User: How does this starting nanobody sit on its target, a DUF1934 domain-containing protein?

Target: MKIKIKSLDNFKQNYEKLFELEKIINLEEKKEYHYKDEYGNCKIIDKIDSIEIYRHGEINSKQIFKNNKNTSFTYITTKFRGKYEIFTKKFEKENGKIVLEYDIIHSNEIINSINLEIQLINI

Starting nanobody: EVQLVESGGGLVQPGRSLTLSCAASGFTSRHYFMGWYRQAPGKQRELVALIEVKNPEYADSVKGRFTISRDNAKNSIYLQMNSLRPEDTALYYCAKLRMNFGFGGPEPKMYWGQGTQVTVSS

Predicted starting complex, target first:
Amino acid sequence: MKIKIKSLDNFKQNYEKLFELEKIINLEEKKEYHYKDEYGNCKIIDKIDSIEIYRHGEINSKQIFKNNKNTSFTYITTKFRGKYEIFTKKFEKENGKIVLEYDIIHSNEIINSINLEIQLINI
Amino acid sequence: EVQLVESGGGLVQPGRSLTLSCAASGFTSRHYFMGWYRQAPGKQRELVALIEVKNPEYADSVKGRFTISRDNAKNSIYLQMNSLRPEDTALYYCAKLRMNFGFGGPEPKMYWGQGTQVTVSS
Repeated sequence: MKIKIKSLDNFKQNYEKLFELEKIINLEEKKEYHYKDEYGNCKIIDKIDSIEIYRHGEINSKQIFKNNKNTSFTYITTKFRGKYEIFTKKFEKENGKIVLEYDIIHSNEIINSINLEIQLINI
Repeated sequence: EVQLVESGGGLVQPGRSLTLSCAASGFTSRHYFMGWYRQAPGKQRELVALIEVKNPEYADSVKGRFTISRDNAKNSIYLQMNSLRPEDTALYYCAKLRMNFGFGGPEPKMYWGQGTQVTVSS
């Protein structure tokens, strides 16, 4: 089983990659998807009312998504460290697909906006 | 196209002060990080000071001596350099950084000015 990550930001930067899932954890209240990308270990936690995305390696980050809410975003590398907010404008989930539209906010200003699709692929 | 124009460099005696200026143009209304880097002969370019909207960060070698500030109305940043030392002699570059914060790599998109020379000697 694979996971596809697809995003587009306000600076015309496209990202689309397909990864092998290393582990899937199914619990009553959440699902966890574990994979590796080019920069380290990645974990997506799919909960009823939220999505959480963790990256650990060259990029250490925590992103929380809740529909129409401000949530936290941390981003740490060897050269940069910051705390931001995320405001999720679109939060949709259906049959192995998650669609998020969100703003990244710092000091009450939008510094980027991202369309993100996360798709499970059974191949 | 992003353009960055530095000014204010020159020759000064040790212990004196200089103010560098950088005017930015040709970009959207989105906020970016801006900063100063420097390169001495035979050395790699290094971060001196970085400013987001409000929060400056400094290289250890300049803390307490240098101050970065930002004027959003003029789309400009400044570097106040006090208690200058011969070791501060370098070509000083204004930079603008755009962090992706997406799922790609950690490297920001860098926009550079042409540089302004600061020389500290007797």

Reply: The structures and binding effects discussed here all come from computation, not measurement. Numbering runs sequentially along each chain, without an antibody scheme.

The nanobody lays CDR3 across the target's strands and nearby loops. Its Phe101 sits among target Phe73, Tyr75, Phe80, Tyr84, Ile104 and Ile111. Its Phe103 meets target Ile5, Tyr15, Ile53 and Leu116, while its Pro106 rests against target Tyr39, Ile59 and Thr77. From CDR2, Glu52 hydrogen-bonds to target Tyr84 and His106. This design is the first baseline.

User: What do R98V, F101L and P106T do together?

Reply: They are predicted to leave stability about the same, so the baseline stays. The pose shifts, with binder position 98 leaving target Phe11 and Leu101 giving up target Phe80 and Ile111. Thr106 trades proline's contacts for a faint touch on target Tyr75. The contacts don't explain why these losses cost so little.

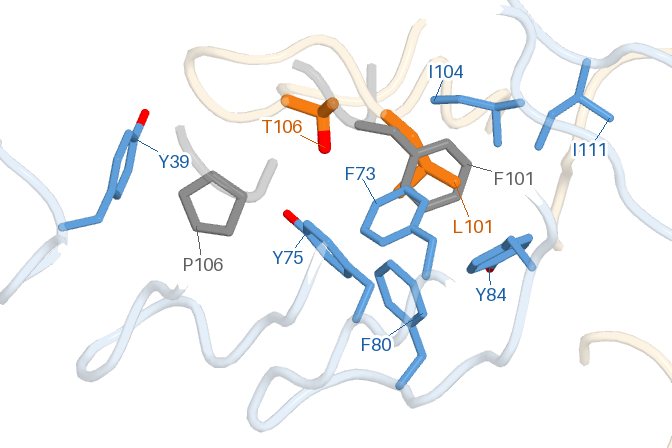
F101L and P106T are shown near target Tyr39, Tyr75 and Tyr84, with old side chains gray, new ones orange and target residues blue. Each close-up shows one of several predicted models, with close polar atoms joined by dashes; some don't hold up in repeat predictions, and the text doesn't count them.

User: And P106T alone?

Reply: It is computed to be neutral and is not kept. Threonine retains target Tyr39 and Ile59 and adds a backbone hydrogen bond to target Tyr75. That may offset losing target Thr77 and the bond from binder Gly102 to target Arg55.

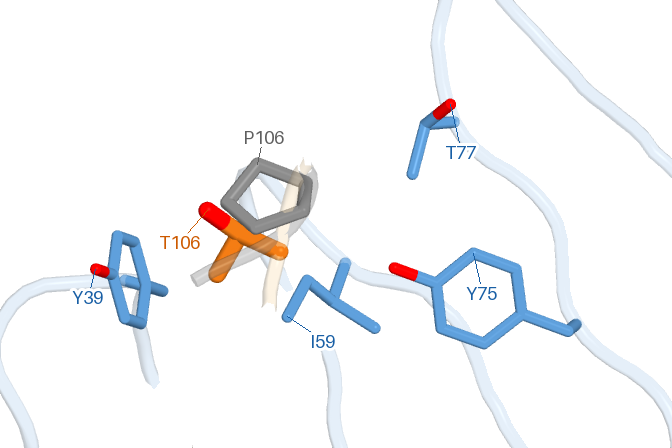
P106T is shown with target Tyr39, Ile59, Tyr75 and Thr77.

User: What about M99L, G105M and P106S?

Reply: This variant is expected to bind much like the baseline, which stands. Binder Leu99 reaches target Phe80 as well as Tyr75, and the backbones of Met105 and Ser106 bond to that tyrosine. Target Thr77 and the binder's Gly102 bond are lost again, suggesting another even trade.

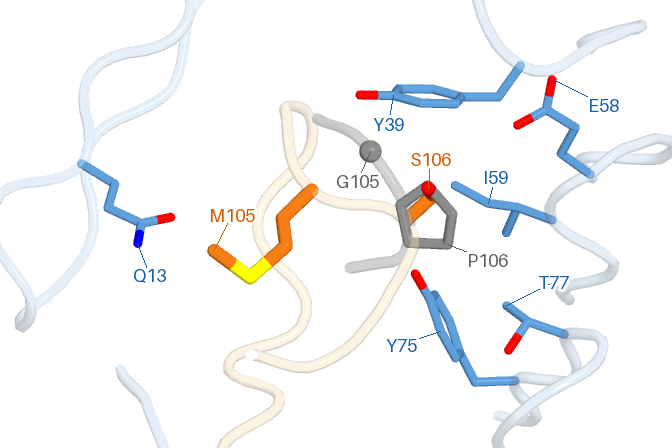
P106S and G105M appear near target Tyr39, Ile59 and Tyr75.

User: What happens with F103Y?

Reply: It is predicted to destabilize the complex and is dropped. The variant cannot be placed reliably, so its contacts are unknown. Phenylalanine lies against target Ile5, Ile53 and Leu116, where an added hydroxyl might shed water without finding a partner.

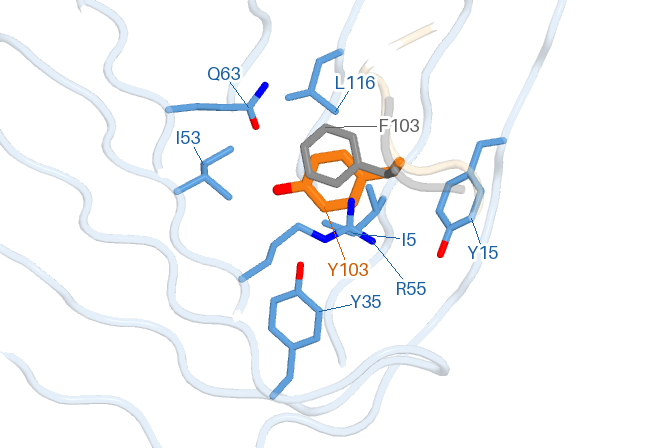
F103Y is shown among target Ile5, Tyr15, Ile53 and Leu116.

User: How do F101L, G105M and E107P fare?

Reply: They bring a predicted gain and become the baseline. In a shifted pose, Met105 replaces glycine's backbone bond to target Tyr39 with packing along target Ser7 to Asp9 and Gln13 to Tyr15. Binder Glu107 only grazes target Lys79, whereas Pro107 rests on target Tyr39 and Ile59. Leu101 keeps most of phenylalanine's neighbors. New packing and a stiffer loop may help, but no single mutation can take the credit.

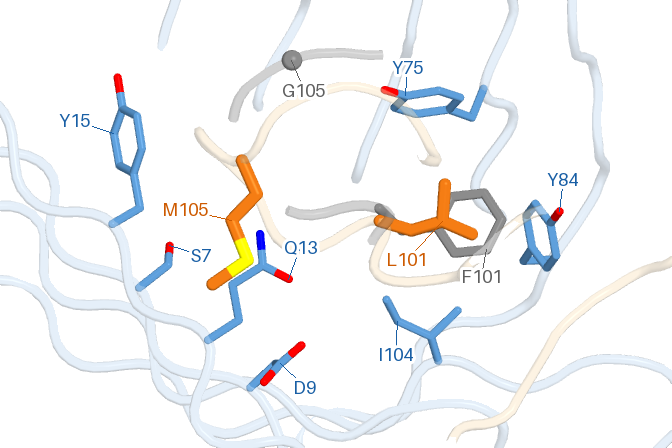
F101L and G105M appear with target Ser7, Gln13, Tyr15, Tyr75 and Tyr84.

User: What about E52Y, F103K and P108L?

Reply: The predicted loss is large, and the variant is discarded. No dependable pose emerges. The mutations remove an acid near target Glu109, replace a proline lying on target Tyr75 and Phe80, and put a charge where phenylalanine meets target Ile5, Ile53 and Leu116. Burying lysine is a plausible cause, though it is not isolated.

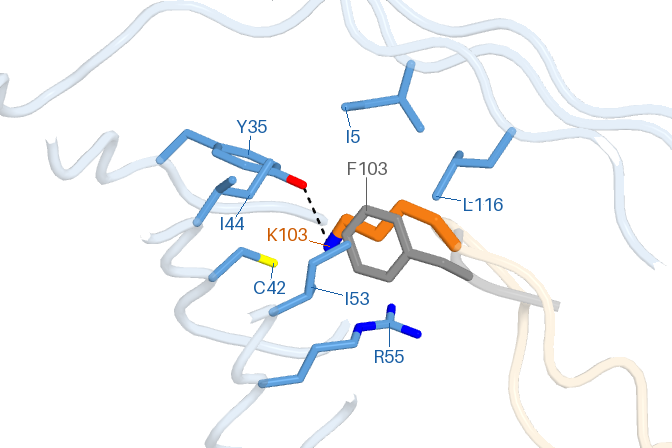
F103K is shown with target Ile5, Ile53, Arg55 and Leu116.

User: What does N55Y do?

Reply: Predicted binding hardly moves, so the baseline holds. In CDR2, tyrosine keeps asparagine's contact with target Ser107 but loses the hydrogen bond, which suggests that bond contributes little.

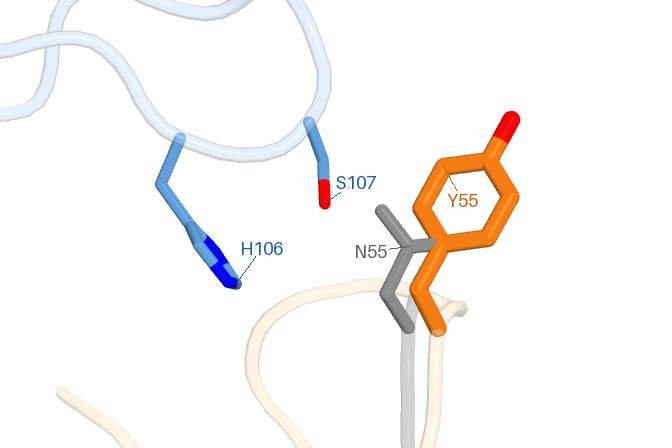
N55Y appears beside target His106 and Ser107.

User: And N55S, M99L and N100F?

Reply: Together they are computed to be neutral, and none is kept. Binder Ser55 only brushes target Ser107, while Leu99 preserves contact with target Phe80. Phe100 gives up hydrogen bonds to target Asp9 and Gln13, but leans on the latter and retains the backbone bond to target Asn112, perhaps compensating.

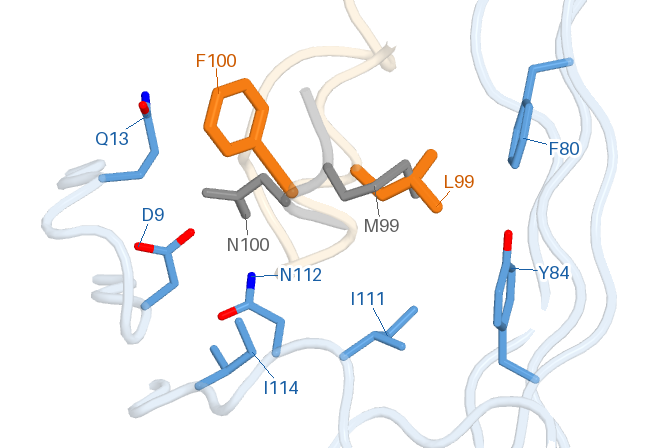
N100F and M99L are shown near target Asp9, Gln13, Phe80 and Asn112.

User: How does R30G fare?

Reply: No appreciable change is predicted, and arginine stays. Glycine loses the hydrogen bond and most contact with target Phe11. Elsewhere in CDR1, His31 gains a bond to target Glu109 and Phe33 meets target Phe80, possibly balancing the loss.

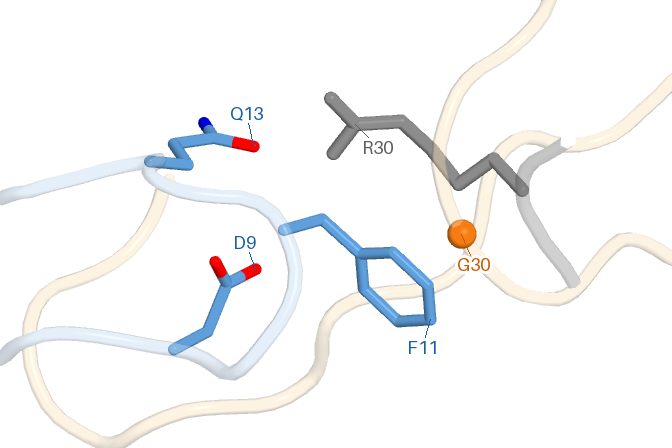
R30G appears with target Asp9, Phe11 and Gln13.

User: What comes of F33R, F103N and P107L?

Reply: This variant is expected to be a much weaker binder and is set aside. Its placement is uncertain. In the baseline, binder Phe33 makes only light contact, Phe103 occupies a largely nonpolar site, and Pro107 lies on target Tyr39 and Ile59. A polar amide at 103 or a looser loop could hurt, but the effects cannot be separated.

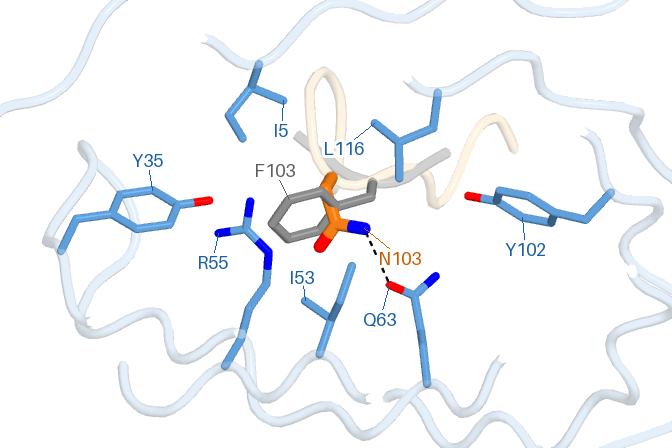
F103N is shown among target Ile5, Ile53, Arg55 and Leu116.

User: What about P108L alone?

Reply: It is computed to be unfavorable, so proline remains. Proline sits against target Tyr75 and Phe80, whereas leucine finds no lasting contact, and binder Met105 also leaves target Tyr15. The compact ring probably both fits the aromatic surface and shapes the loop.

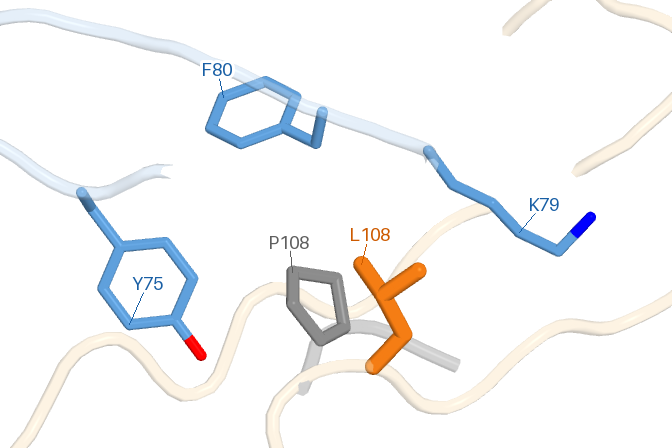
P108L appears near target Tyr75, Lys79 and Phe80.

User: What does P106T do on the current baseline?

Reply: It is predicted to stabilize the complex greatly and is carried forward. Here proline only skims the target, while threonine rests on target Tyr39 and makes a backbone hydrogen bond to target Tyr75. The pose shifts: binder His31 bonds to target Tyr84, binder Phe33 regains target Phe80, and binder Glu52 escapes the like charge of target Glu109.

The same mutation is neutral in the starting design, where proline is already well seated, so its value seems to depend on the surrounding loop.

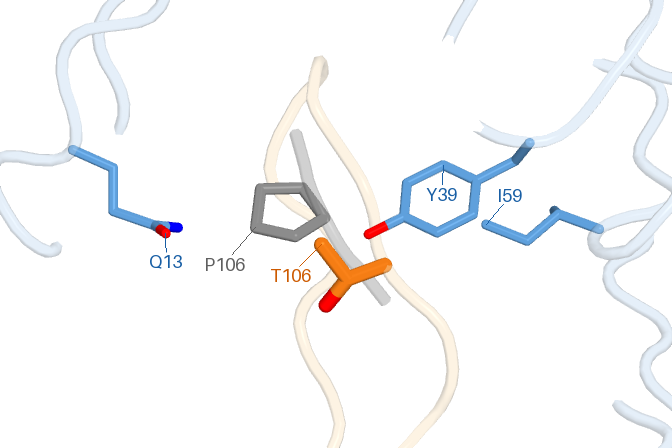
P106T is shown with target Gln13, Tyr39 and Ile59.

User: And N100H?

Reply: A large loss is predicted, so asparagine stays. Histidine lies against target Phe11 and Gln13 instead of hydrogen-bonding to the latter, and binder His31 loses its hold on target Tyr84. Phenylalanine is tolerated at 100 in an earlier combination, so disturbance of this pose is a likelier explanation than size alone.

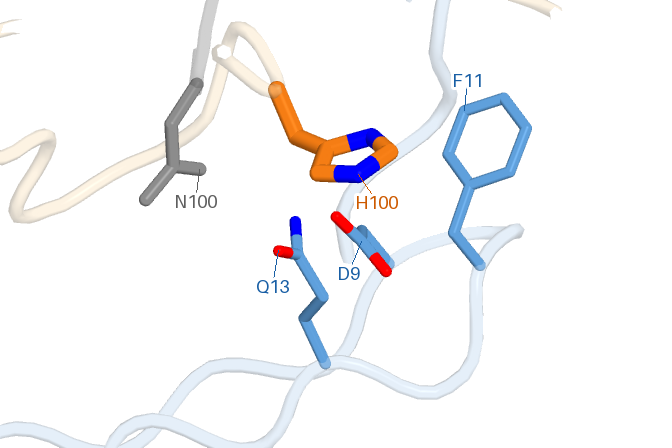
N100H appears beside target Asp9, Phe11 and Gln13.

User: What happens with F103A?

Reply: It is computed to be favorable and joins the baseline. Alanine gives up the ring's contacts with target Ile5, Tyr15, Ile53 and Leu116 but keeps the backbone bond to target Arg55. Binder Pro108 moves from target Phe80 to Thr77, and binder Asn100 loses its bond to target Gln13. These contacts don't explain the gain, though a small nonpolar residue may let the loop settle without burying a polar group.

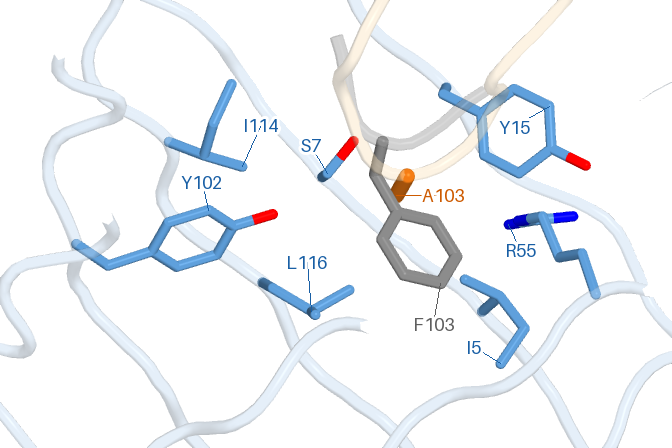
F103A is shown with target Ile5, Tyr15, Arg55 and Leu116.

User: How about E52L, G104V and M105V?

Reply: They are predicted to destabilize the complex severely and are dropped. Leu52 exchanges a hydrogen bond to target His106 for contact with target Ile111. Val104 reaches target Ile5 and Tyr15, while Val105 loses methionine's contact with target Arg55. Binder His31 also leaves target Tyr84. The added nonpolar contacts apparently cannot compensate, though no one mutation can be blamed.

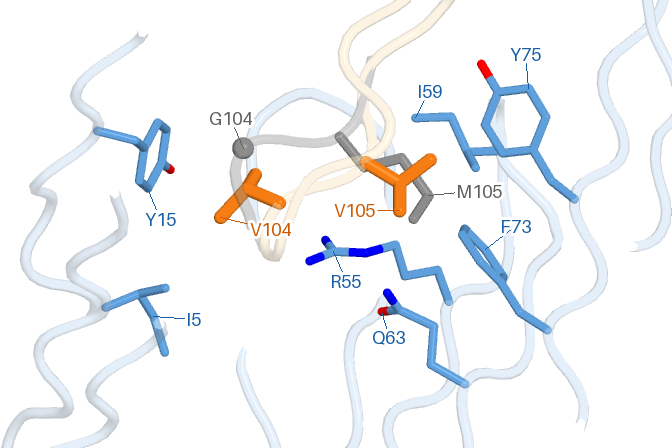
M105V and G104V appear among target Ile5, Tyr15, Arg55, Ile59 and Tyr75.

User: What does K54R do?

Reply: The variant is expected to be a weaker binder, so lysine stays. Lysine has no persistent target partner, whereas arginine reaches from CDR2 to form a salt bridge with target Glu109. The contacts leave the loss unexplained, and a new charge pair need not repay the cost of shedding water.

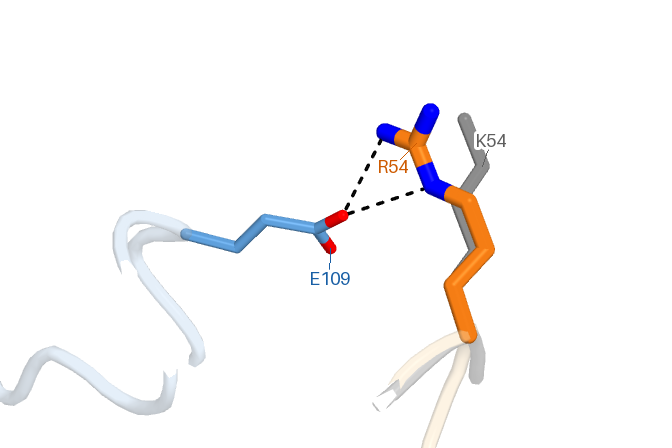
K54R is shown near target Glu109, with the old binder laid onto the new pose.

User: And M99I?

Reply: It brings a predicted loss and is not kept. Isoleucine touches target Tyr75 and Phe80 as methionine does, but binder His31 loses both its bond and its packing with target Tyr84. Branching next to the backbone may alter the fit, since leucine, which branches farther out, is tolerated in earlier combinations.

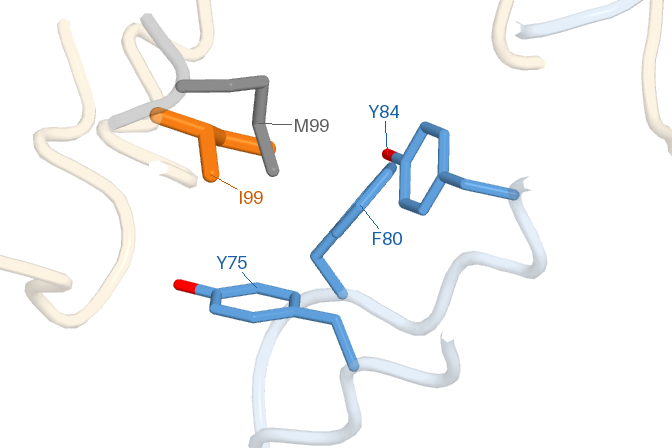
M99I appears with target Tyr75, Phe80 and Tyr84.

User: What about E52S?

Reply: It is computed to be strongly unfavorable, and glutamate remains. Serine seems too short to keep the hydrogen bond to target His106, which it only grazes. Binder His31 also loses target Tyr84 and Ile111, suggesting that glutamate helps hold CDR1 in place.

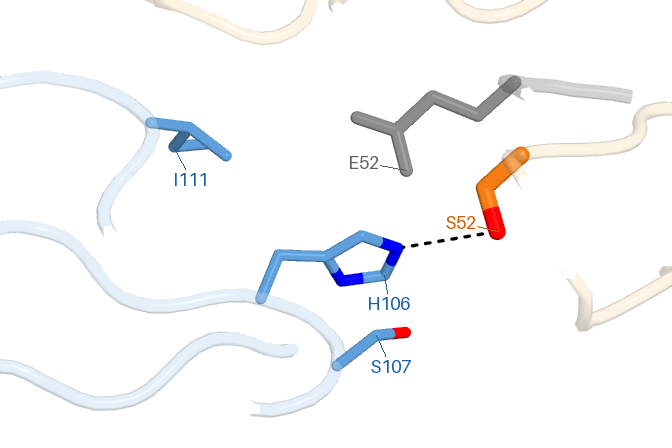
E52S is shown near target His106, Ser107 and Ile111.

User: Which design is best overall?

Reply: The variant carrying F101L, F103A, G105M, P106T and E107P is expected to be a much stronger binder than the start, and its interface is predicted with confidence.

Its sequence is: EVQLVESGGGLVQPGRSLTLSCAASGFTSRHYFMGWYRQAPGKQRELVALIEVKNPEYADSVKGRFTISRDNAKNSIYLQMNSLRPEDTALYYCAKLRMNLGAGMTPPKMYWGQGTQVTVSS

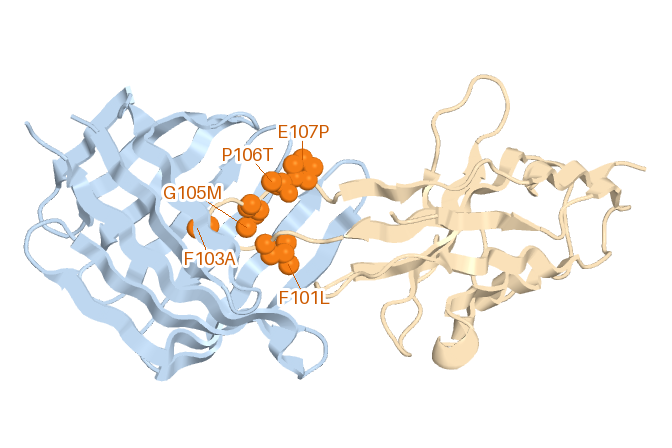
The whole final complex shows the target in pale blue and the binder in pale orange, with side chains that differ from the start as orange spheres.

User: What does this target want from a binder?

Reply: The predictions favor a largely nonpolar CDR3 gathered around target Tyr75. Binder Met99, Leu101 and Met105 cover that ring and its aromatic neighbors, while Pro107 fits against target Tyr39 and Ile59, and Pro108 against target Tyr75 and Thr77. Within this loop, threonine is favored at 106 and a small nonpolar residue at 103, their backbones bonding to target Tyr75 and Arg55 respectively.

Outside CDR3, they favor binder Glu52 bonding to target His106 and binder His31 bonding to target Tyr84, a contact missing from several unfavorable variants.

They disfavor polar or charged side chains at binder position 103, serine at 52, arginine at 54, isoleucine at 99, histidine at 100 and leucine at 108. Added bulk or an extra salt bridge appears to matter less than a loop shape that lets all three CDRs engage together.